Mutations in a minibinder against ribosomal protein bL25

The target was large ribosomal subunit protein bL25 from Akkermansiaceae, possibly a single domain of it.

Target sequence: MRTDVGRTPNKTQFQDIERIRTMTTYSLKATKREAIGTGKLNALRAQGYLPGVVYGASVAENINVQLKASEVRALFATVDTDSILVNLELDGQSMLTLVKDVQRNWLTDNMNHVDFCAVTPDTVVKTRVQVKLVGTPVGTAMGGVVHQIVHEMPVKCAVKDIPSCITADITNVGMKESFRLSQVELPANVSTPFNGTVVLASVIKP

Starting binder sequence: NRRRRIFVFSPRMKRLLAELGLDDDPDEAYQRWLDENRKDDDDWDEEDINELFEDTLDYLLVLARAAQ

A model of the two together, with the target as the first chain:
């Protein structure tokens, strides 16, 4: 095997690998699904399976799939957004997908259906990226409360360039002040439909 | 493009607009927000835009309730 990884903590290897804060790729197992129609899909869900579909330019025709609902629920319990990259293992073959939609029961929040879009690392996609606030704003010393307005920002970029989050450092936000998109440094290959005037977070008087 | 888009409001958005007193002219409120916050030469689909507008409406409600 390679002497680089197990043989030595290769200093050159750590320092030569440029760390890119891009979206984590998760894994799920799926099988092809023959159940179609409301009644059969409800029976499938009662058996603990979540129906889904795989589509995209790299897939000749849509593939109906099913996943164990408990495994999907466990994965989505660890993430802050539905817009995630999933390496989908379908009947022994892996494909990279972007979750495009998760249909949920609005009363129970149970998942009813999941859409997977097959992609490559160079595919340009429109997706949503979590906005994370960091720092304690100076306005809280005056009794202000932080209110986050934008939790997810729509972005357009290649799959390989999707950032893991957009970080908003709100440390300098005072009482009754706002933090706007113009105050965030977006990666060069990432675009958004919004002007810098969009308010991401604010400190308000309770 | 400066043409006004037909915007189909979700039940949630209709409720938010009514609470803000904007149910008389919701298309005008939406257009004002777009003019301020959306890039003019962006060809993004309206669905990509509308969720952030709904977040903005939620924020405006927080401010309005705090002012009362």
């Amino acid at each position: 095997m390679r002497t680089d990884v197990g043989r030595t903590p290769n200093k050159t290897q750590f320092q030569d690998i440029e760390r890119i804060r891009t979206m984590t790729t998760y894994s799920l197992k799926a099988t092809k699904r023959e159940a179609i129609g409301t009644g059969k899909l409800n029976a499938l869900r009662a058996q603990g399976y979540l129906p889904g579909v795989v589509y995209g330019a790299s897939v000749a025709e849509n593939i109906n799939v099913q996943l164990k609902a408990s495994e999907v629920r466990a994965l989505f319990a660890t993430v802050d957004t539905d817009s995630i990259l999933v390496n989908l293992e379908l009947d022994g073959q892996s494909m990279l997908t972007l979750v495009k939609d998760v249909q949920r029961n609005w009363l129970t929040d149970n998942m009813n259906h999941v859409d997977f879009c097959a992609v490559t690392p160079d595919t340009v996609v429109k997706t949503r990226v979590q906005v994370k606030l960091v720092g304690t704003p100076v306005g809280t010393a005056m009794g202000g409360v932080v209110h986050q307005i934008v939790h997810e920002m729509p972005v357009k970029c290649a799959v390989k360039d999707i950032p893991s989050c957009i970080t908003a450092d709100i440390t300098n936000v005072g009482m009754k002040e706002s933090f706007r998109l113009s105050q965030v440094e977006l990666p060069a290959n990432v675009s958004t439909p919004f002007n810098g005037t969009v308010v991401l977070a604010s400190v308000i008087k309770p | 493009n400066r043409r006004r888009r037909i915007f189909v409001f979700s039940p949630r958005m209709k409720r938010l607009l009514a609470e803000l007193g904007l149910d008389d002219d919701p298309d005008e409120a939406y257009q004002r927000w777009l003019d301020e916050n959306r890039k003019d030469d962006d060809d993004w689909d309206e669905e990509d835009i509308n969720e952030l507008f709904e977040d903005t409406l939620d924020y405006l409600l927080v401010l309005a309730r705090a002012a009362q």

All structures and effects on binding described here were computed, and none was measured in an experiment.

Round 1 introduced Y59T into the binder's third helix, and the design ranked about the same as the start. The tyrosine had packed against target H147, I149 and S202 and hydrogen bonded to S202, whereas threonine only grazed I149. The binder shifted, however, bringing its L52 against target R128 and its T56 against target V150. These new contacts may have made up for the missing ring. The starting design was retained.

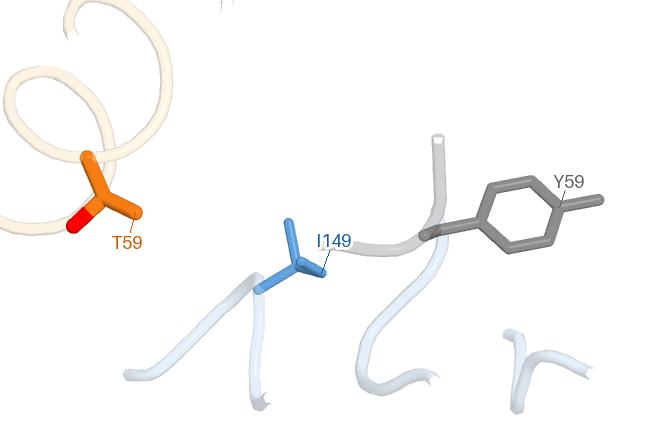
Y59T is shown near target I149 with the old binder laid onto the new pose, the old side chain in gray, the new one in orange and target residues in blue. Only one of the repeated predictions is pictured each time, with dashes for its possible hydrogen bonds; the text follows the consensus of the predictions, so the two can differ.

Round 2 tried N37F in the binder's second helix, which underperformed in silico. N37 had made a backbone-to-backbone hydrogen bond with target N195, hydrogen bonded to T197 and packed against V198. Phenylalanine has no polar side-chain group, which may have mattered beside T197, but the mutant could not be placed reliably enough to tell.

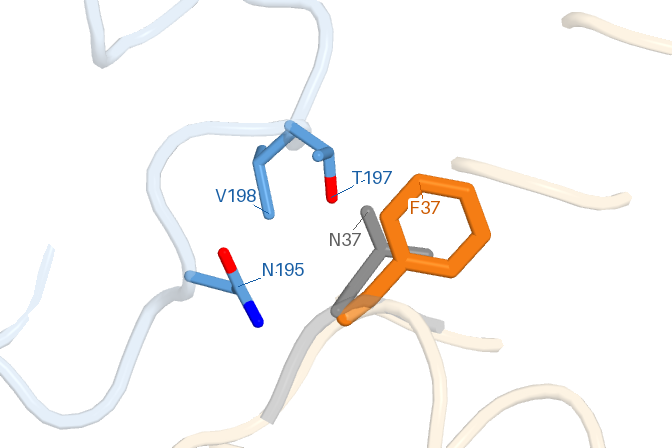
N37F is shown with target N195, T197 and V198.

In round 3, N37Q ranked far worse than the start. Glutamine keeps the amide of asparagine and adds just one methylene, yet no dependable binding mode emerged to replace the one in which N37 met target N195, T197 and V198. The contacts did not explain so large a penalty.

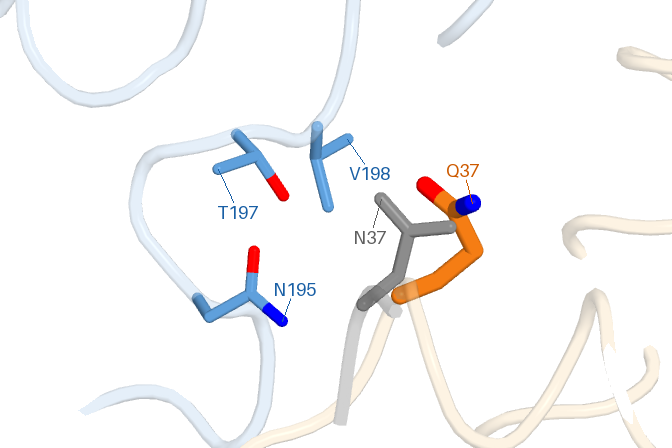
N37Q is shown with target N195, T197 and V198.

N37K, in round 4, was expected to reduce affinity. It placed a long, positively charged side chain where a short, neutral one had met target T197 and V198. The binder's position was again uncertain, so the cause remained open. None of these substitutions for N37 was kept.

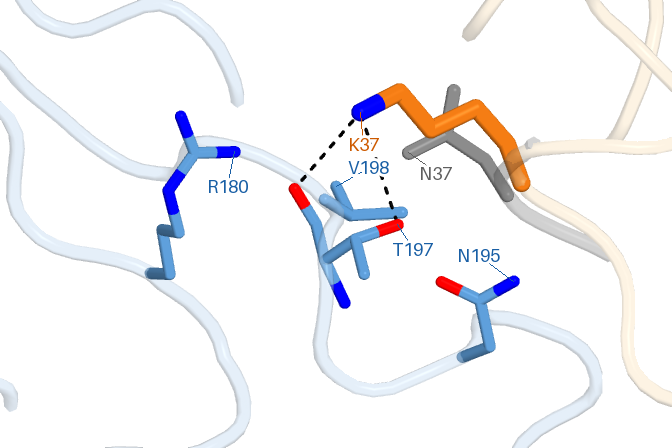
N37K is shown with target R180, N195, T197 and V198.

Round 5 combined R38G and I49V and was predicted to destabilize the complex severely. R38, in the loop after the binder's second helix, had made a backbone hydrogen bond to target N195, while I49 in the third helix had packed on target P193 and F194. Glycine may have loosened the loop, and valine offers less nonpolar surface. With no reliable pose and both changes made together, neither could be singled out.

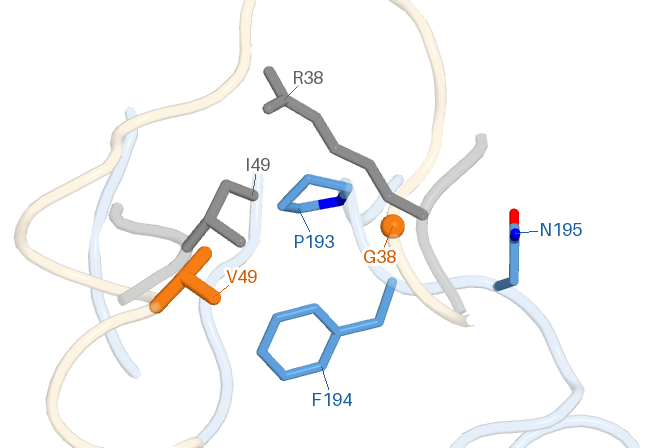
R38G and I49V are shown with target P193, F194 and N195.

Round 6 paired K39L with V62S, and this design also ranked far worse. K39 had hydrogen bonded to the backbone of target T192, paired backbones with P193, and packed on P193 and F194. V62 had only brushed target H147 and I204. The richer contacts of K39 made its loss the likelier cause, but the mutations were not separated and the mutant's placement was uncertain.

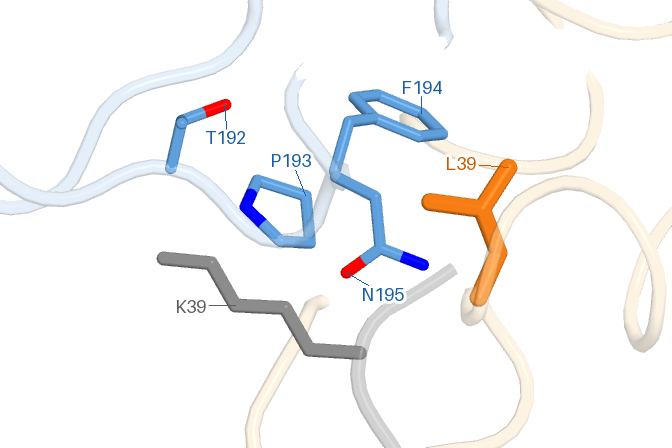
K39L is shown with target T192, P193, F194 and N195, with the variant laid onto the earlier design's pose.

In round 7, R38M was expected to enhance affinity greatly. Methionine preserved the backbone hydrogen bond to target N195 and added packing on P193 and F194, which arginine had not provided. A flexible, uncharged side chain probably suited these nonpolar rings better. Elsewhere, binder W44 gained contact with target S191 and binder D45 formed a salt bridge with target K126, while binder W33 left F194 and binder I49 left P193. The R38M mutant became the best design so far.

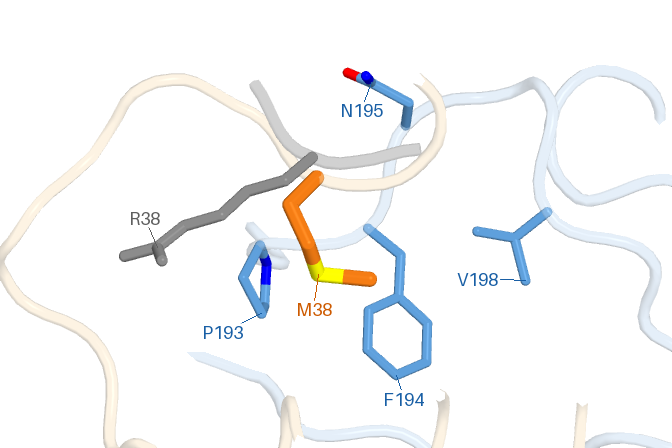
R38M is shown with target P193, F194, N195 and V198.

Round 8 added D48V and L52Y in the third helix, with no appreciable change in predicted affinity. Valine kept the packing of D48 on target P154 but gave up its salt bridge with R128. Tyrosine stayed on target F194, as L52 had, and touched V150 instead of V198. The salt bridge to target K126 passed from binder D45 to D43, and binder W44 lost contact with target S191 and T192. Gains and losses may have cancelled, and the pair was set aside.

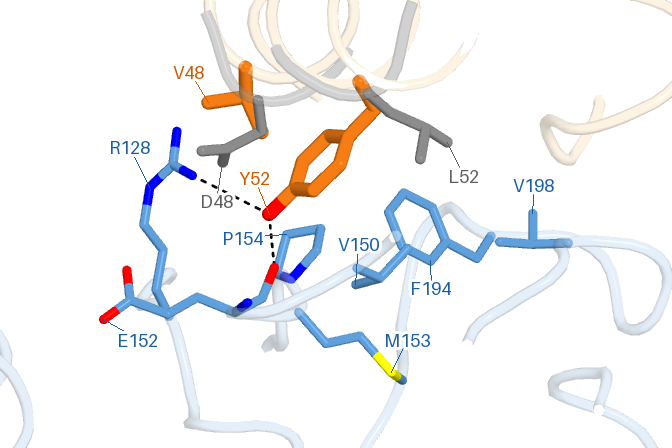
D48V and L52Y are shown with target R128, V150, E152, M153, P154, F194 and V198.

Round 9 tested N37E, which performed on a par with the best design so far in silico. Glutamate kept the backbone pairing with target N195 and the packing on V198. It also packed on T197 and hydrogen bonded to both T197 and the V198 backbone, while binder D43 gained a salt bridge with target K126. The extra contacts brought no predicted benefit, and N37 stayed. Since the similarly sized glutamine had fared badly, either charge or the presence of M38 may have made the difference.

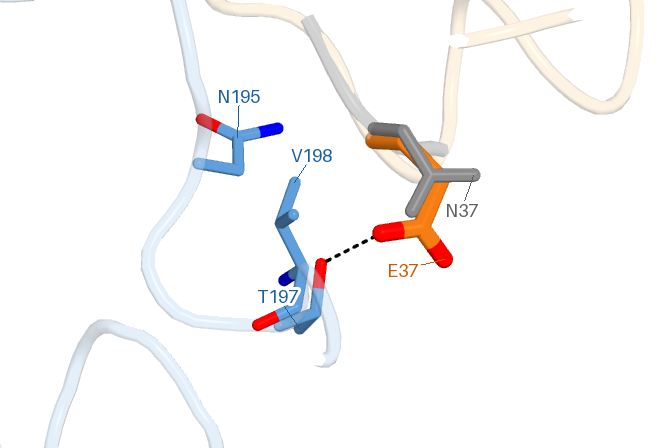
N37E is shown with target N195, T197 and V198.

K39D, in round 10, was predicted to destabilize the complex. Aspartate kept the backbone pairing with target P193, and it touched and hydrogen bonded to N195. It lost the lysine's hydrogen bond to the T192 backbone and its packing on P193 and F194. Binder M38 also lost its bond to N195, binder D43 its salt bridge with target K156, and binder W44 its contact with target S191. New contacts from binder W33 to F194 and binder D40 to P193 apparently did not compensate. Lysine probably fitted because it combines a long nonpolar stem with a hydrogen-bonding tip, which neither aspartate nor leucine does.

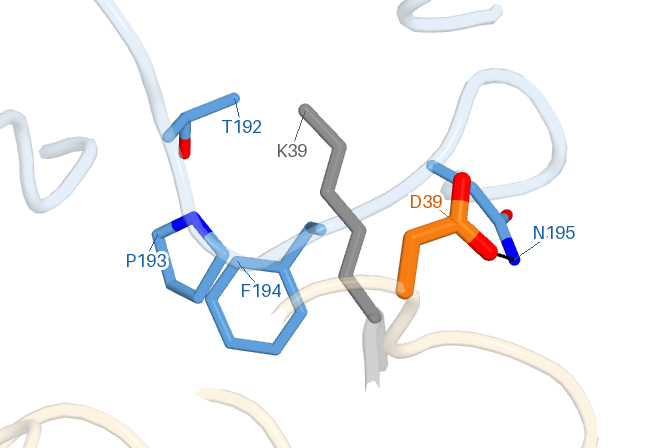
K39D is shown with target T192, P193, F194 and N195.

In round 11, M38E underperformed by a wide margin in silico. Glutamate made only glancing contact with target P193 and N195, giving up the methionine's packing and backbone hydrogen bond. Binder I49 moved onto target P193 and F194 and binder L63 onto target I204, but binder D45 lost its salt bridge with target K126 and binder Y59 a hydrogen bond to target S178. Burying a carboxylate against nonpolar rings is costly, and the result supported the idea that this site prefers a hydrophobic residue. M38 was retained.

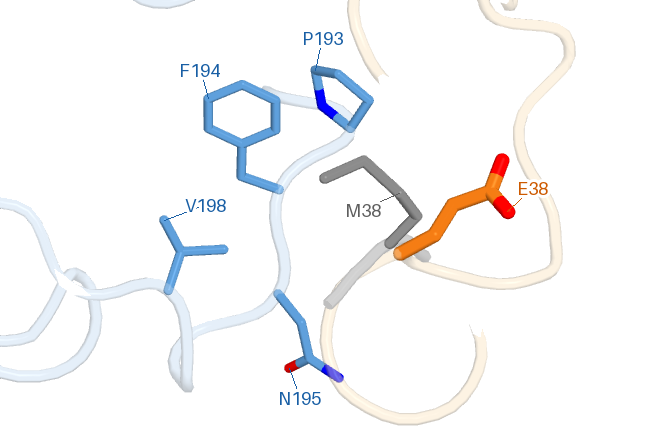
M38E is shown with target P193, F194, N195 and V198.

Round 12 brought M38I together with D55A, and the pair ranked better than the best design so far. Isoleucine kept the packing on target F194 and the backbone hydrogen bond to N195, though it no longer packed on P193. Position 55 only skimmed target I149 as either residue, and binder W44 lost contact with target P154. The contacts therefore did not account for the gain. The branched isoleucine may have stiffened the loop, or alanine may have steadied the third helix and removed a charge near I149, but neither mutation was tested alone. Both were carried forward.

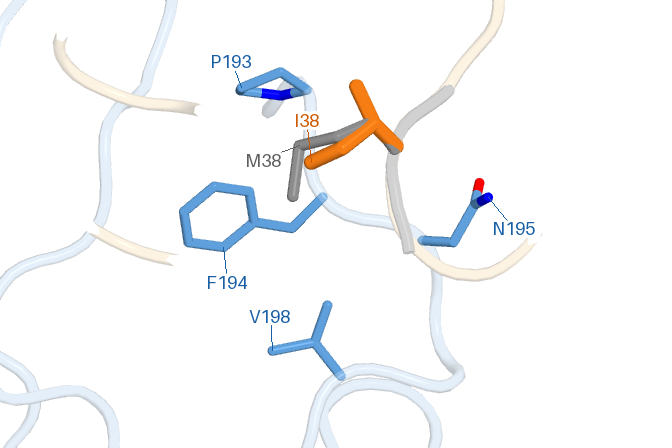
M38I is shown with target P193, F194, N195 and V198.

Round 13 tried D25T and D58E, which left predicted affinity essentially unchanged. Neither binder position, 25 in a loop or 58 in the third helix, made lasting contact with the target before or after mutation. The pair was not kept.

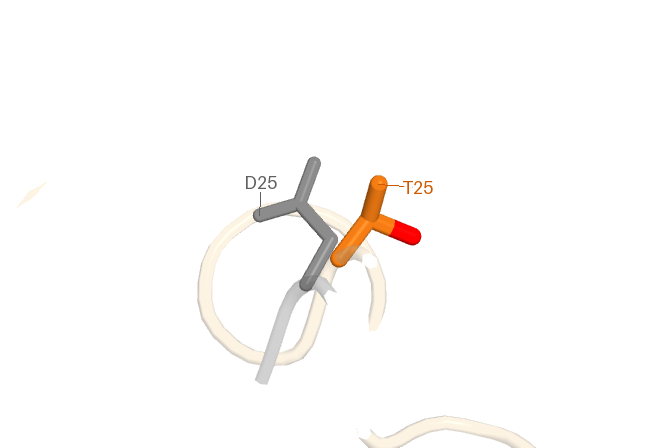
D25T is shown with no target residue close enough to be drawn.

D58E alone, in round 14, ranked level with the best design so far and was not kept either. Lengthening the acidic side chain still produced no steady contact with the target. Taken with the previous round, this suggested that D25T had also been close to neutral.

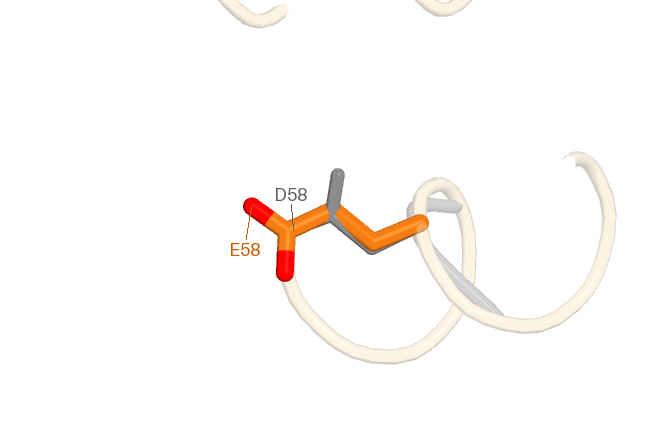
D58E is shown with no target residue close enough to be drawn.

In round 15, Y59A was expected to reduce affinity. The tyrosine had covered target H147, I149, V199 and S202 and hydrogen bonded to S202. Alanine reached only I149, and a new contact between binder L63 and target I204 apparently fell short of replacing the rest. Threonine had been tolerated in round 1, but in a different background and with a shifted pose. The ring thus seemed valuable unless the binder found enough packing elsewhere, and Y59 stayed.

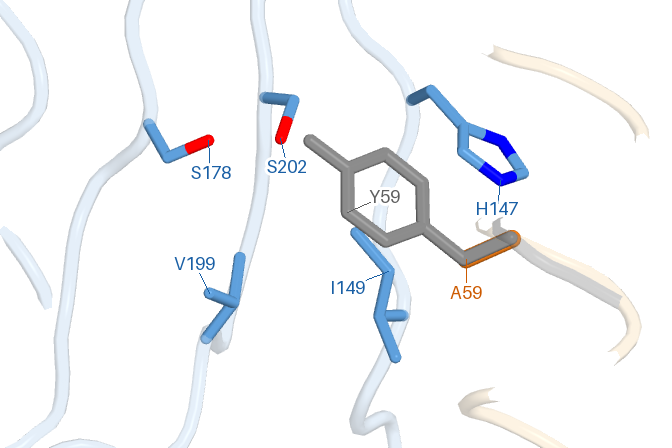
Y59A is shown with target H147, I149, S178, V199 and S202.

Round 16 combined N37H with D58E and had a neutral predicted effect on the complex. Histidine reproduced the asparagine's backbone pairing with target N195, hydrogen bond to T197 and packing on V198, and added packing on T197. E58 again made no stable contact. As D58E alone had changed little, histidine appeared to be a workable polar substitute with no advantage, and the pair was dropped.

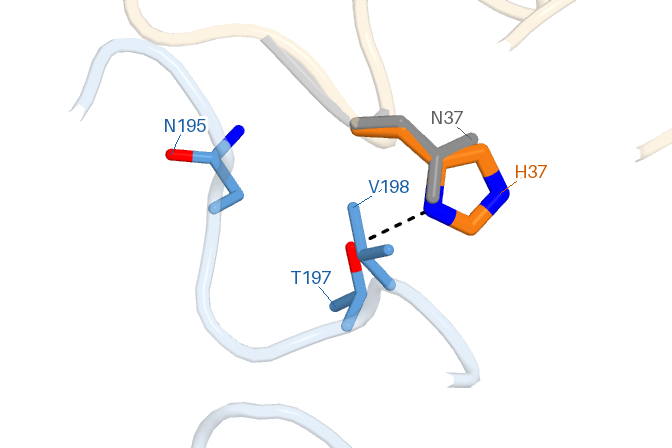
N37H is shown with target N195, T197 and V198.

Round 17 put N37H with Y59A, and the design ranked worse. Histidine made the same contacts as in the previous round, while alanine again kept only target I149 and gave up H147, V199 and S202. Binder I49 gained packing on target P193. Because Y59A had underperformed alone and N37H had been tolerated, the missing tyrosine was the probable cause.

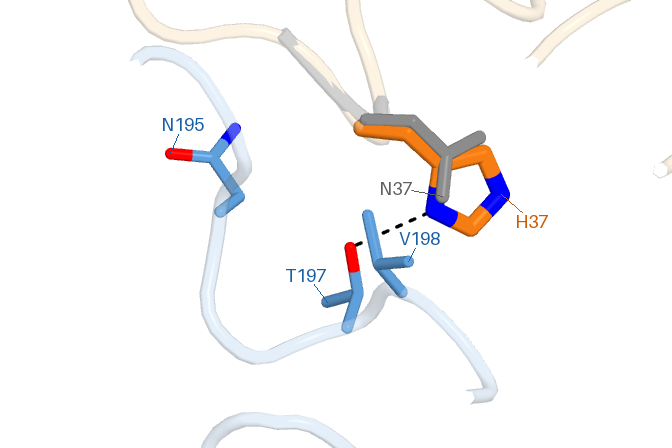
N37H is shown with target N195, T197 and V198.

In round 18, E51M in the third helix performed about as well as the best design so far in silico. The glutamate's salt bridge with target R128 gave way to methionine packing on the same arginine. Binder I49 gained contact with target P193, while binder N37 lost its hydrogen bond to target T197 and binder Y59 its contact with target V199. Nonpolar contact with R128 may have been a fair exchange for the charge pair. The mutation was not adopted.

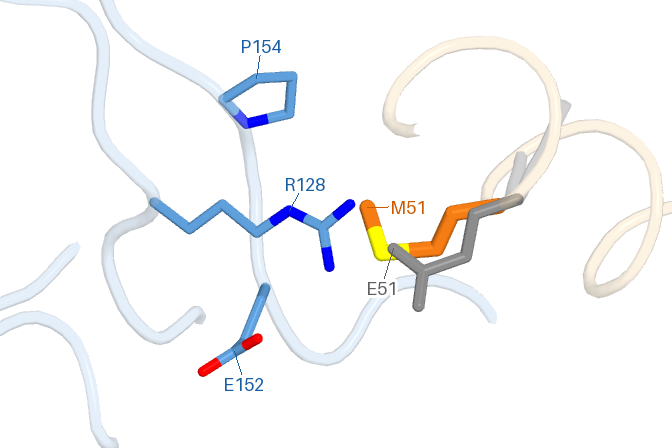
E51M is shown with target R128, E152 and P154.

The best design overall came from round 12 and differed from the start by R38I and D55A. It ranked far better than the starting design, and its interface was predicted with confidence.

Final binder sequence: NRRRRIFVFSPRMKRLLAELGLDDDPDEAYQRWLDENIKDDDDWDEEDINELFEATLDYLLVLARAAQ

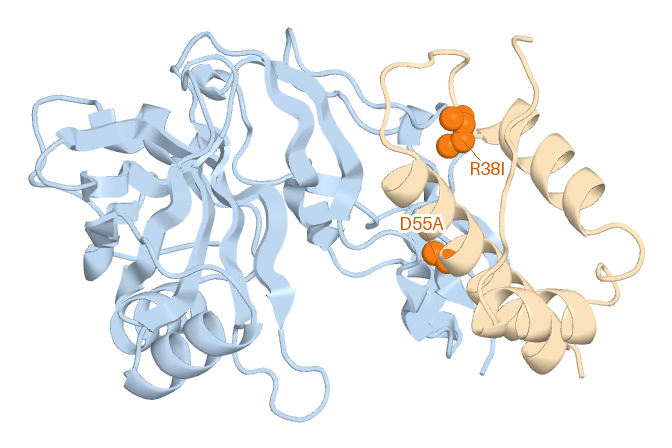
The final complex is shown with the target in pale blue, the binder in pale orange and the side chains that differ from the start as orange spheres.

The predictions favored a binder that gripped the target loop from T192 to V198 with backbone hydrogen bonds from positions 36 to 39 and nonpolar packing around F194. The clearest preference was for a hydrophobic side chain at binder position 38, either methionine or isoleucine, the latter tested only with D55A. Lysine was favored at 39, where it could both pack and reach the target's T192 backbone. Asparagine was the dependable choice at 37, although glutamate and histidine matched it once position 38 was hydrophobic.

Around that core, the predictions favored keeping Y59 over target H147, I149, V199 and S202. Binder L52 packed on target F194 and V198, and binder W44, which was never mutated, lay against target K126, V155, K156 and S191 to P193. The acidic binder residues D43, D45, D48 and E51 paired with target K126, K156 and R128, though either salt bridge to R128 could be traded away without a clear predicted cost, at 48 only in combination with L52Y. Positions 25 and 58 offered no gain. The predictions argued against a charged residue at 38, aspartate at 39, alanine at 59, and phenylalanine, glutamine or lysine at 37 in the starting background, as well as the pairs R38G with I49V and K39L with V62S.